# A nanobody against an HPt domain from Chloroflexota

A histidine exposed on a helix is the signature residue of an HPt domain, which typically uses it to relay a phosphoryl group. The target here is an HPt domain-containing protein from Chloroflexota, possibly just one domain of it, and the binder is a nanobody.

Target: MEEQAIIDMPTYNELKELMGADFAVELIDTYNIETGALIEQLGQALTSGDVAVFGRCAHSIKSSSASLGALALSQQARELEMMGKANDLTGAGQKVEKLETDFLLVKQFLEELRNEP

Starting nanobody: QVQLQESGGGLVQAGGSLRLSCAASGTIEDIIGEGWYRQAPGKEREFVATIFLGVLLFYADSVKGRFTISRDNAKNTVYLQMNSLKPEDTAVYYCAVWQLQEGGGINVEWYWGQGTQVTVSS

Backbone model:
């Protein structure tokens, strides 16, 4: 069994039910662009050692991912946020690479969801 | 936990305006979105408007161009400006928030206000 789904379908379906399919499409499109940009900024902050920017980017990725049910990705971002709060980015490089890789999977899955009738 | 209190409802003539307020209190960190819903007698609750992730404004088609959602961060208050009101807008209006929860894992929870009555007469 896989550890966690790419998207928690109960969370995503509740969003769609409460907000409507048109909203879900708009949120997915916004998320893919905005969170992609945040992950780039996260990587830049890691390289420059800017712990405050790193933590803020991770926080934003955590919140946006959870909103669509990307709970596993959100959990990864939470771990990175905690490293920023601890002012210690030791070992963050591997976690950022995993986040980037997993975000591409989330993005692909969300694009399939947004295109469903 | 978040507590929501709506105000600003009332009776208004068709074509008139009202402004609803929703004041949030309690644990108000990690609110991902705020919104307005309404429920008319004998109908299911329906979506009206939202501010989501601080940047995404979205409206039900039935209210586009007539209603405006906004937020005053200093007061932790969300507003719904309702213009050009029609009898079909008569309903109880509910404020809702979507909050991130981090206990034991990440999930999201929805919180609802008690509602405020809006009545639009012909």
């Amino acid at each position: 069994m896989e550890e966690q789904a790419i998207i928690d379908m109960p969370t995503y379906n509740e969003l769609k039910e409460l907000m409507g399919a048109d909203f879900a499409v708009e949120l997915i499109d916004t998320y893919n662009i905005e969170t992609g940009a945040l992950i780039e900024q996260l990587g830049q902050a890691l390289t420059s050692g800017d712990v405050a920017v790193f933590g803020r980017c991770a926080h934003s990725i955590k919140s946006s991912s959870a909103s669509l049910g990307a709970l596993a990705l959100s959990q990864q971002a939470r771990e990175l946020e905690m490293m920023g709060k601890a002012n210690d980015l030791t070992g963050a490089g591997q976690k950022v690479e995993k986040l980037e890789t997993d975000f591409l999977l989330v993005k692909q899955f969300l694009e399939e969801l947004r295109n469903e009738p | 936990q978040v507590q929501l209190q709506e105000s600003g409802g009332g009776l208004v003539q068709a074509g008139g305006s009202l402004r609803l307020s929703c004041a949030a209190s309690g644990t108000i960190e990690d609110i991902i979105g705020e919104g307005w819903y309404r429920q008319a007698p004998g109908k299911e609750r329906e979506f009206v408007a939202t501010i989501f992730l601080g940047v995404l404004l979205f409206y039900a088609d039935s209210v586009k161009g007539r209603f405006t959602i906004s937020r005053d961060n200093a007061k932790n208050t969300v507003y719904l400006q309702m213009n050009s009101l029609k009898p079909e807008d008569t309903a109880v209006y509910y404020c809702a928030v979507w909050q991130l929860q981090e206990g034991g894992g990440i999930n999201v929870e929805w919180y609802w206000g008690q509602g405020t009555q809006v009545t639009v007469s012909s």

All structures and outcomes are computed, so statements about binding describe modelled interfaces that no experiment has tested. Numbering is sequential along each chain, without an antibody scheme.

The histidine, His59, lies at the edge of a helical site. The nanobody's CDR2 and framework cover a greasy patch formed by the target's Leu15, Leu18, Met19, Phe23 and Leu27, while CDR3 reaches across Ala66 to Lys62 and Arg78. Each step modifies the best design so far, and its substitutions are carried forward only if it ranks better.

Step 1. L53E, in CDR2, weakens predicted binding. The binder's leucine rests on the target's Ser63 and Ser64, and glutamate trades that packing for a hydrogen bond to Ser64. The bond probably does not repay the cost of partly burying a charge.

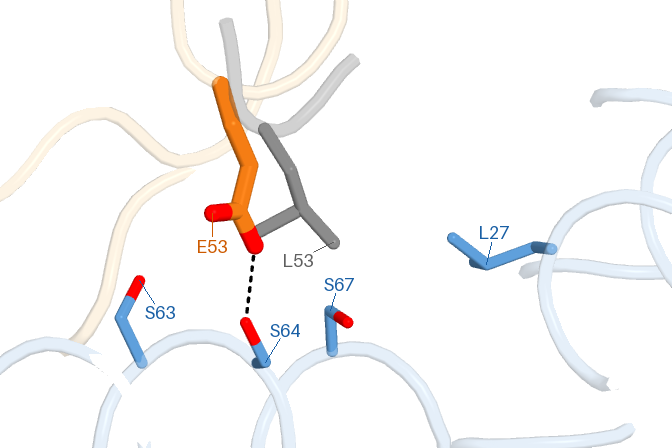
L53E beside the target's Leu27, Ser63, Ser64 and Ser67, with the old side chain gray, the new one orange and target residues blue. In every panel, a dashed line is a polar contact in that particular model; the text counts only contacts that most of the models share.

Step 2. L100I, in CDR3, ranks about the same. Isoleucine keeps leucine's contact with the target's Lys62 and adds Ser63 and Ala66, while CDR2 loses some packing. Either aliphatic shape seems acceptable, and leucine stays.

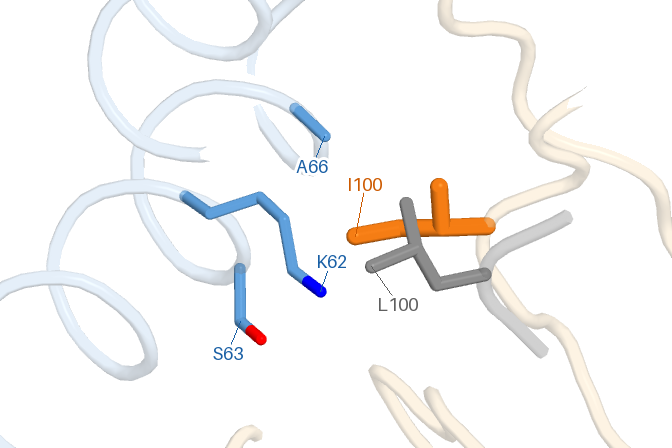
L100I with the target's Lys62, Ser63 and Ala66.

Step 3. D30N, in CDR1, leaves predicted binding essentially unchanged. Both aspartate and asparagine only graze the target's His59, so the charge appears to matter little in this pose.

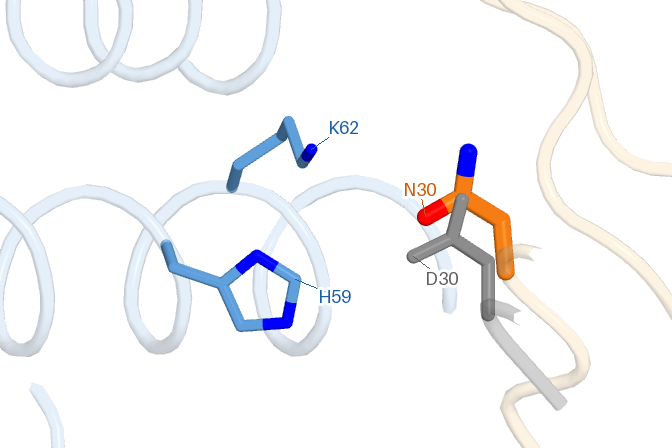
D30N near the target's His59 and Lys62.

Step 4. W98R, I106Y and W110P, all in CDR3, together come out behind in the prediction. The binder's Trp98 packs on the target's Leu15 and Ser67, and Trp110 on Glu14, Leu18 and Met19. Arginine merely brushes Leu18 and Met19, and proline makes no stable contact. Residue 106 leaves Lys62, Ser74, Gln75 and Arg78 for Leu15, and the framework's Tyr37 lets go of the target's Leu18. Stripping two large rings from a greasy surface plausibly rearranges the loop, though no single substitution can be blamed.

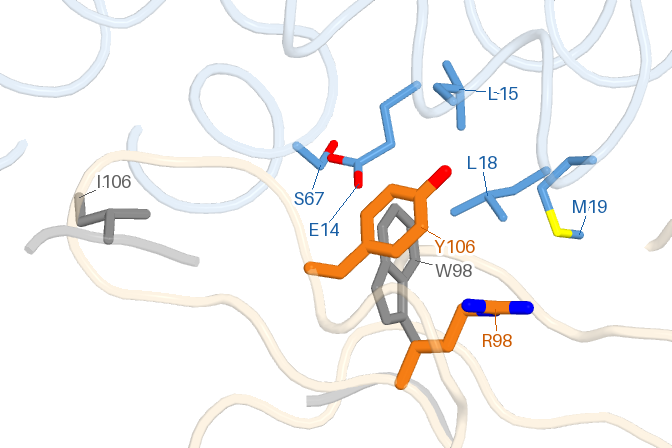
I106Y and W98R, with the old binder laid onto the new pose, near the target's Glu14, Leu15, Leu18, Met19 and Ser67.

Step 5. With L56N in CDR2, the nanobody is expected to be a weaker binder. Leucine lies against the target's Phe23, Glu26 and Leu27, whereas asparagine only skims Glu34, and the binder's Phe52 also loses Leu15 and Phe23. A polar amide seems a poor cover for this hydrophobic edge.

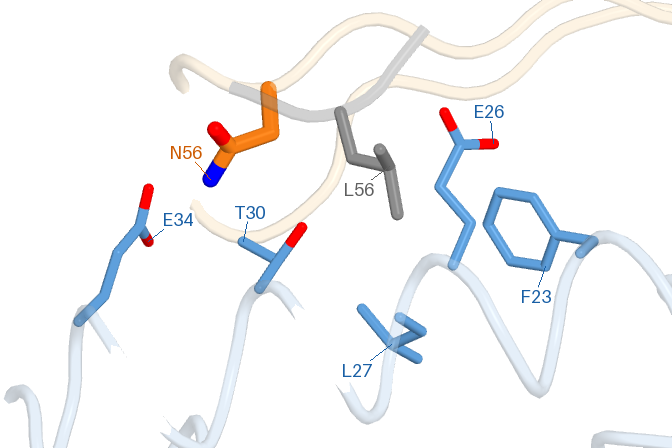
L56N with the target's Phe23, Glu26, Leu27, Thr30 and Glu34.

Step 6. L56I, at the same position, ranks level with the best design so far. Isoleucine also gives up leucine's partners, but settles on the target's Thr30. This suggests that aliphatic character matters more here than any particular contact.

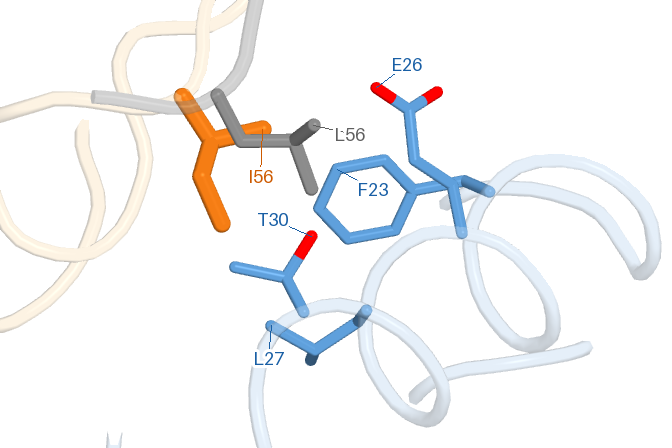
L56I with the target's Phe23, Glu26, Leu27 and Thr30.

Step 7. F58N, in CDR2, is inferior by the score. Phenylalanine packs on the target's Asp22 and Phe23. Asparagine retains Phe23 and forms a hydrogen bond to the Met19 backbone, but that apparently cannot make up for the lost nonpolar surface.

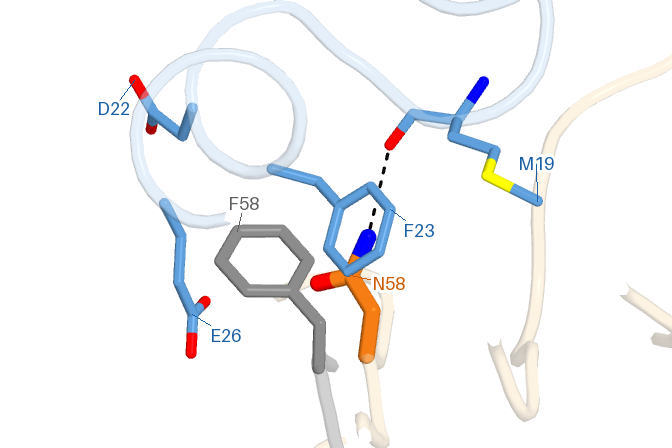
F58N with the target's Met19, Asp22, Phe23 and Glu26.

Step 8. F52Q and F58Y in CDR2, with G105T in CDR3, make no clear difference to the prediction. Gln52 keeps the target's Phe23 and Leu27 but loses Leu15 and Met19. Tyr58 holds Phe23 and exchanges Asp22 for Glu26, while Thr105 remains peripheral, near Gln4 and Gln75. The backbone of the binder's Gly104 gains a hydrogen bond to the target's Arg78, so gains and losses may cancel.

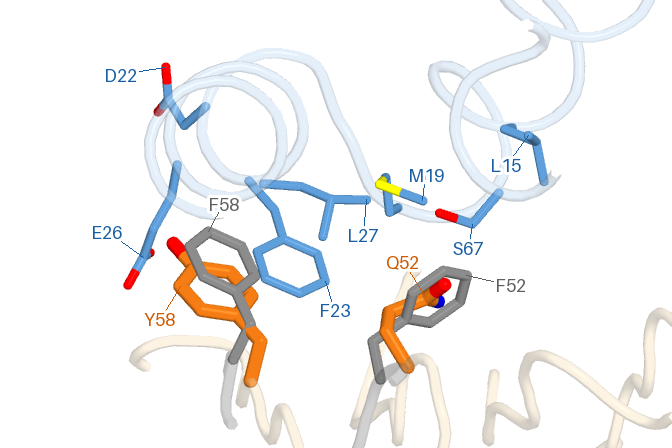
F52Q and F58Y with the target's Leu15, Met19, Asp22, Phe23, Glu26, Leu27 and Ser67.

Step 9. E102Q, in CDR3, ranks neither better nor worse. Glutamate forms salt bridges with the target's Lys62 and Arg78 but sits close to the like charge of Glu81. Glutamine hydrogen-bonds to Lys62 and preserves the packing and the backbone bond to Arg78. Relief from repulsion may offset the lost salt bridges.

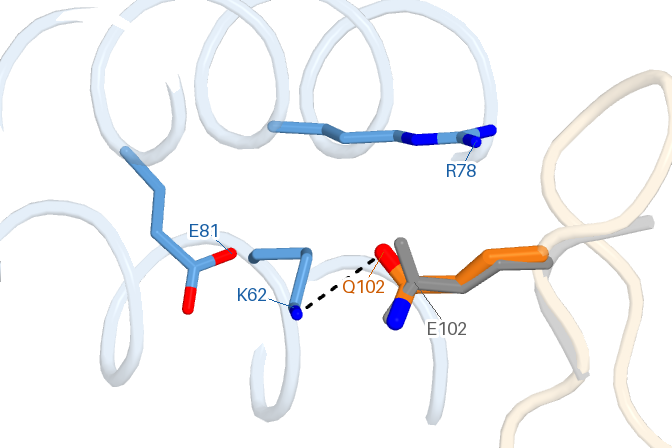
E102Q among the target's Lys62, Arg78 and Glu81.

Step 10. V108F, in CDR3, ranks worse. Valine sits on the target's Ala66, and phenylalanine extends to Thr11 and Leu71 as well. However, the binder's Glu102 loses its backbone hydrogen bond to Arg78, which suggests that the ring's bulk disturbs the loop.

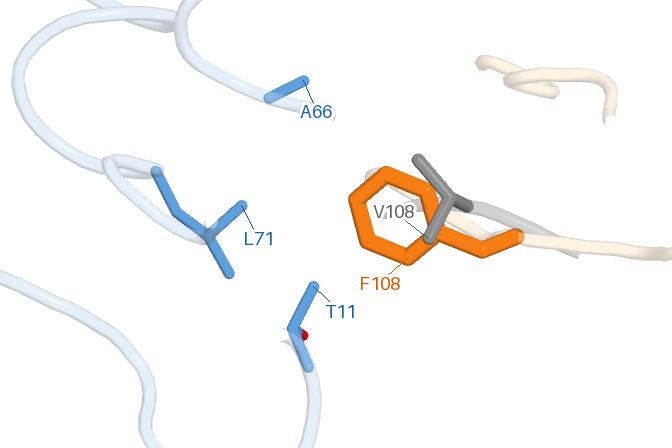
V108F with the target's Thr11, Ala66 and Leu71.

Step 11. Predicted binding is weaker with V108D, at the same position. Aspartate has no lasting contact with the target, and the binder's Leu100 and Glu102 both release Lys62. Taken with the phenylalanine result, this points to a compact nonpolar residue on Ala66 holding CDR3 in place.

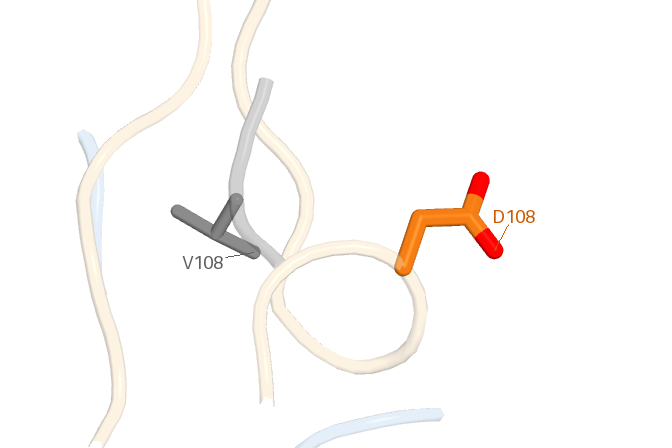
V108D, with the old binder laid onto the new pose and no target residue close enough to draw.

Step 12. F52L in CDR2, with E102D and V108H in CDR3, ranks far worse. The model cannot place the nanobody reliably, so there are no new contacts to interpret. The substitutions shrink a ring on the target's greasy patch, shorten the reach to Lys62 and Arg78, and put a polar ring where valine meets Ala66. Any of these could contribute.

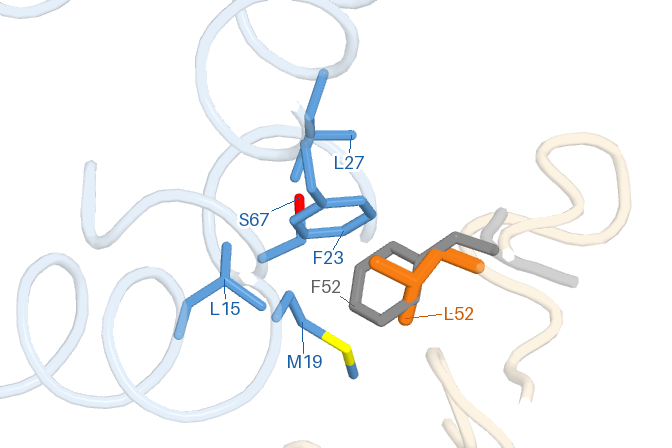
F52L with the target's Leu15, Met19, Phe23, Leu27 and Ser67.

Step 13. I32L in CDR1, F58L in CDR2 and I106Y in CDR3 together come out ahead in the prediction. Residue 32 spreads from the target's Ser67 onto Ser63 and Ala66, while Leu58 gives up Asp22 and Phe23 and just grazes Met19. Tyr106 leaves Lys62 and Arg78, packs on Leu71, Ser74 and Gln75, and hydrogen-bonds to Ser74 and the backbone of both Ser74 and Gln75. A ring with a hydroxyl suits such a mixed surface, and it sits quite differently from step 4, where both tryptophans are missing. The credit cannot be divided, and all three are carried forward.

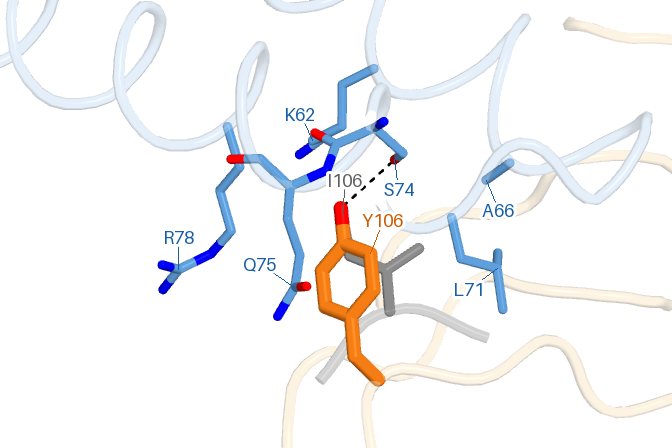
I106Y with the target's Lys62, Ala66, Leu71, Ser74, Gln75 and Arg78.

Step 14. L32Y in CDR1, with F52Y and L56V in CDR2, falls far behind the new best design in the prediction. Tyr32 keeps only the target's Ser67, and Val56 loses leucine's now faint touch on Leu27. Tyr52 packs on Leu15, Leu27 and Thr30 and hydrogen-bonds to Ser67. The whole pose shifts: CDR2 picks up the target's Tyr31 and Glu34, while the binder's Asp30, Tyr37 and Phe47 lose their salt bridge to Lys62 and packing on Leu18 and Met19, respectively. Crowding at position 32 is one possible cause.

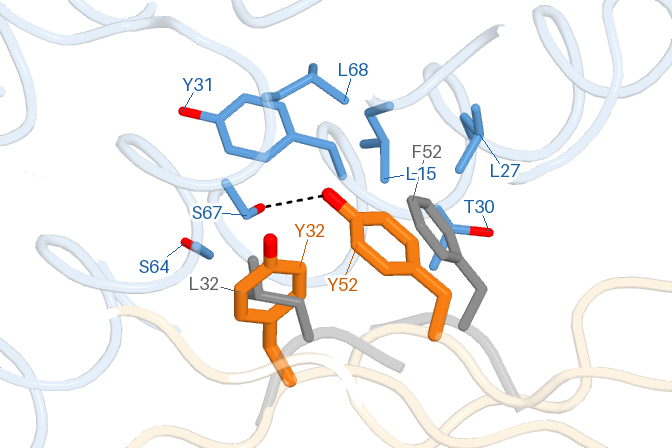
F52Y and L32Y, with the old binder laid onto the new pose, near the target's Leu15, Leu27, Thr30, Tyr31, Ser64, Ser67 and Leu68.

Step 15. F52Y alone is expected to give a stronger binder. The ring keeps phenylalanine's packing on the target's Leu27 and Ser67 and adds a hydrogen bond to Ser67, a likely source of the gain. The binder's Trp98 also regains Leu15, and Tyr106 reaches Arg78. The setback in step 14 therefore probably comes from the other substitutions or their combination with this one. F52Y is kept.

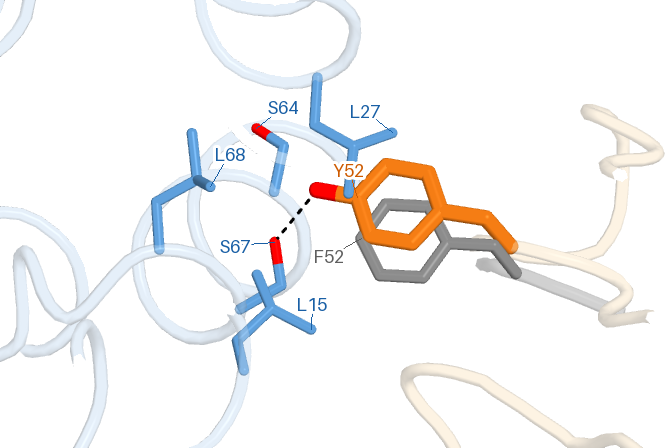
F52Y with the target's Leu15, Leu27, Ser64, Ser67 and Leu68.

Step 16. L56F, in CDR2, ranks worse and is dropped. Leucine only brushes the target's Leu27, while phenylalanine packs on Thr30 and Glu34. The contacts do not explain the decline, though the ring may be too large for this edge.

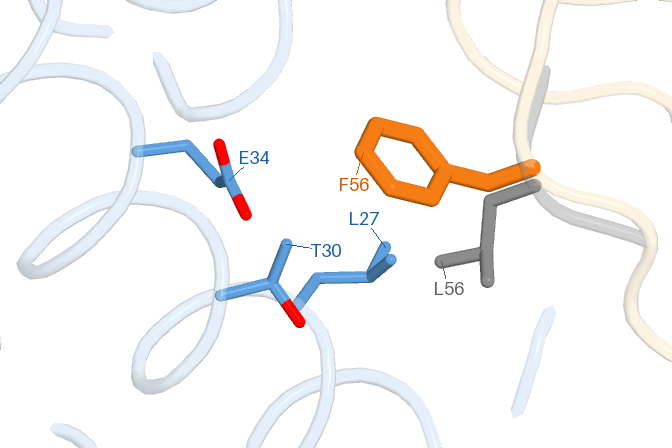
L56F with the target's Leu27, Thr30 and Glu34.

The best design overall is that of step 15, carrying I32L, F52Y, F58L and I106Y. It ranks far better than the start and has a confidently predicted interface.

Final nanobody: QVQLQESGGGLVQAGGSLRLSCAASGTIEDILGEGWYRQAPGKEREFVATIYLGVLLLYADSVKGRFTISRDNAKNTVYLQMNSLKPEDTAVYYCAVWQLQEGGGYNVEWYWGQGTQVTVSS

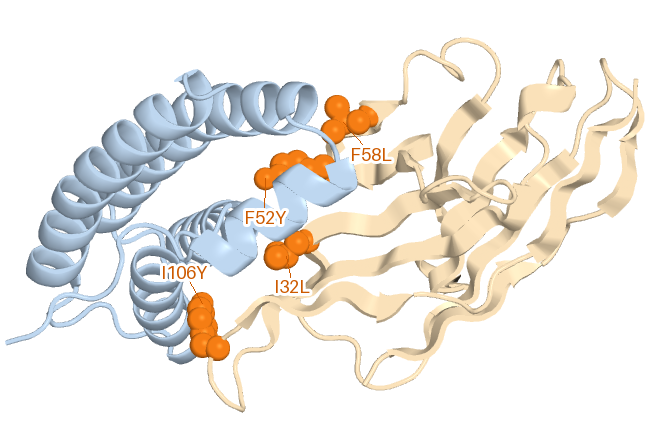
The final complex, with the target pale blue, the binder pale orange and side chains that differ from the start as orange spheres.

The predictions favor a binder that covers the target's greasy patch and adds hydrogen bonds without giving up packing. The binder's Tyr37, Phe47, Trp98 and Trp110 supply aromatic cover over Leu15, Leu18, Met19 and Phe23, and a nonpolar residue at 58 meets Phe23. Tyrosine at 52 pairs packing with a bond to the target's Ser67, and tyrosine at 106 does likewise at Ser74, although its benefit is never isolated.

Aliphatic side chains suit binder positions 32, 53 and 100, along the target's Lys62 to Ser67 stretch, as do leucine or isoleucine at 56 and valine at 108. Position 102, facing Lys62 and Arg78, accepts glutamate or glutamine. The predictions discourage acids at 53 and 108, asparagine at 56 and 58, and phenylalanine at 56 and 108, and they give reason for caution about removing both CDR3 tryptophans or enlarging residue 32.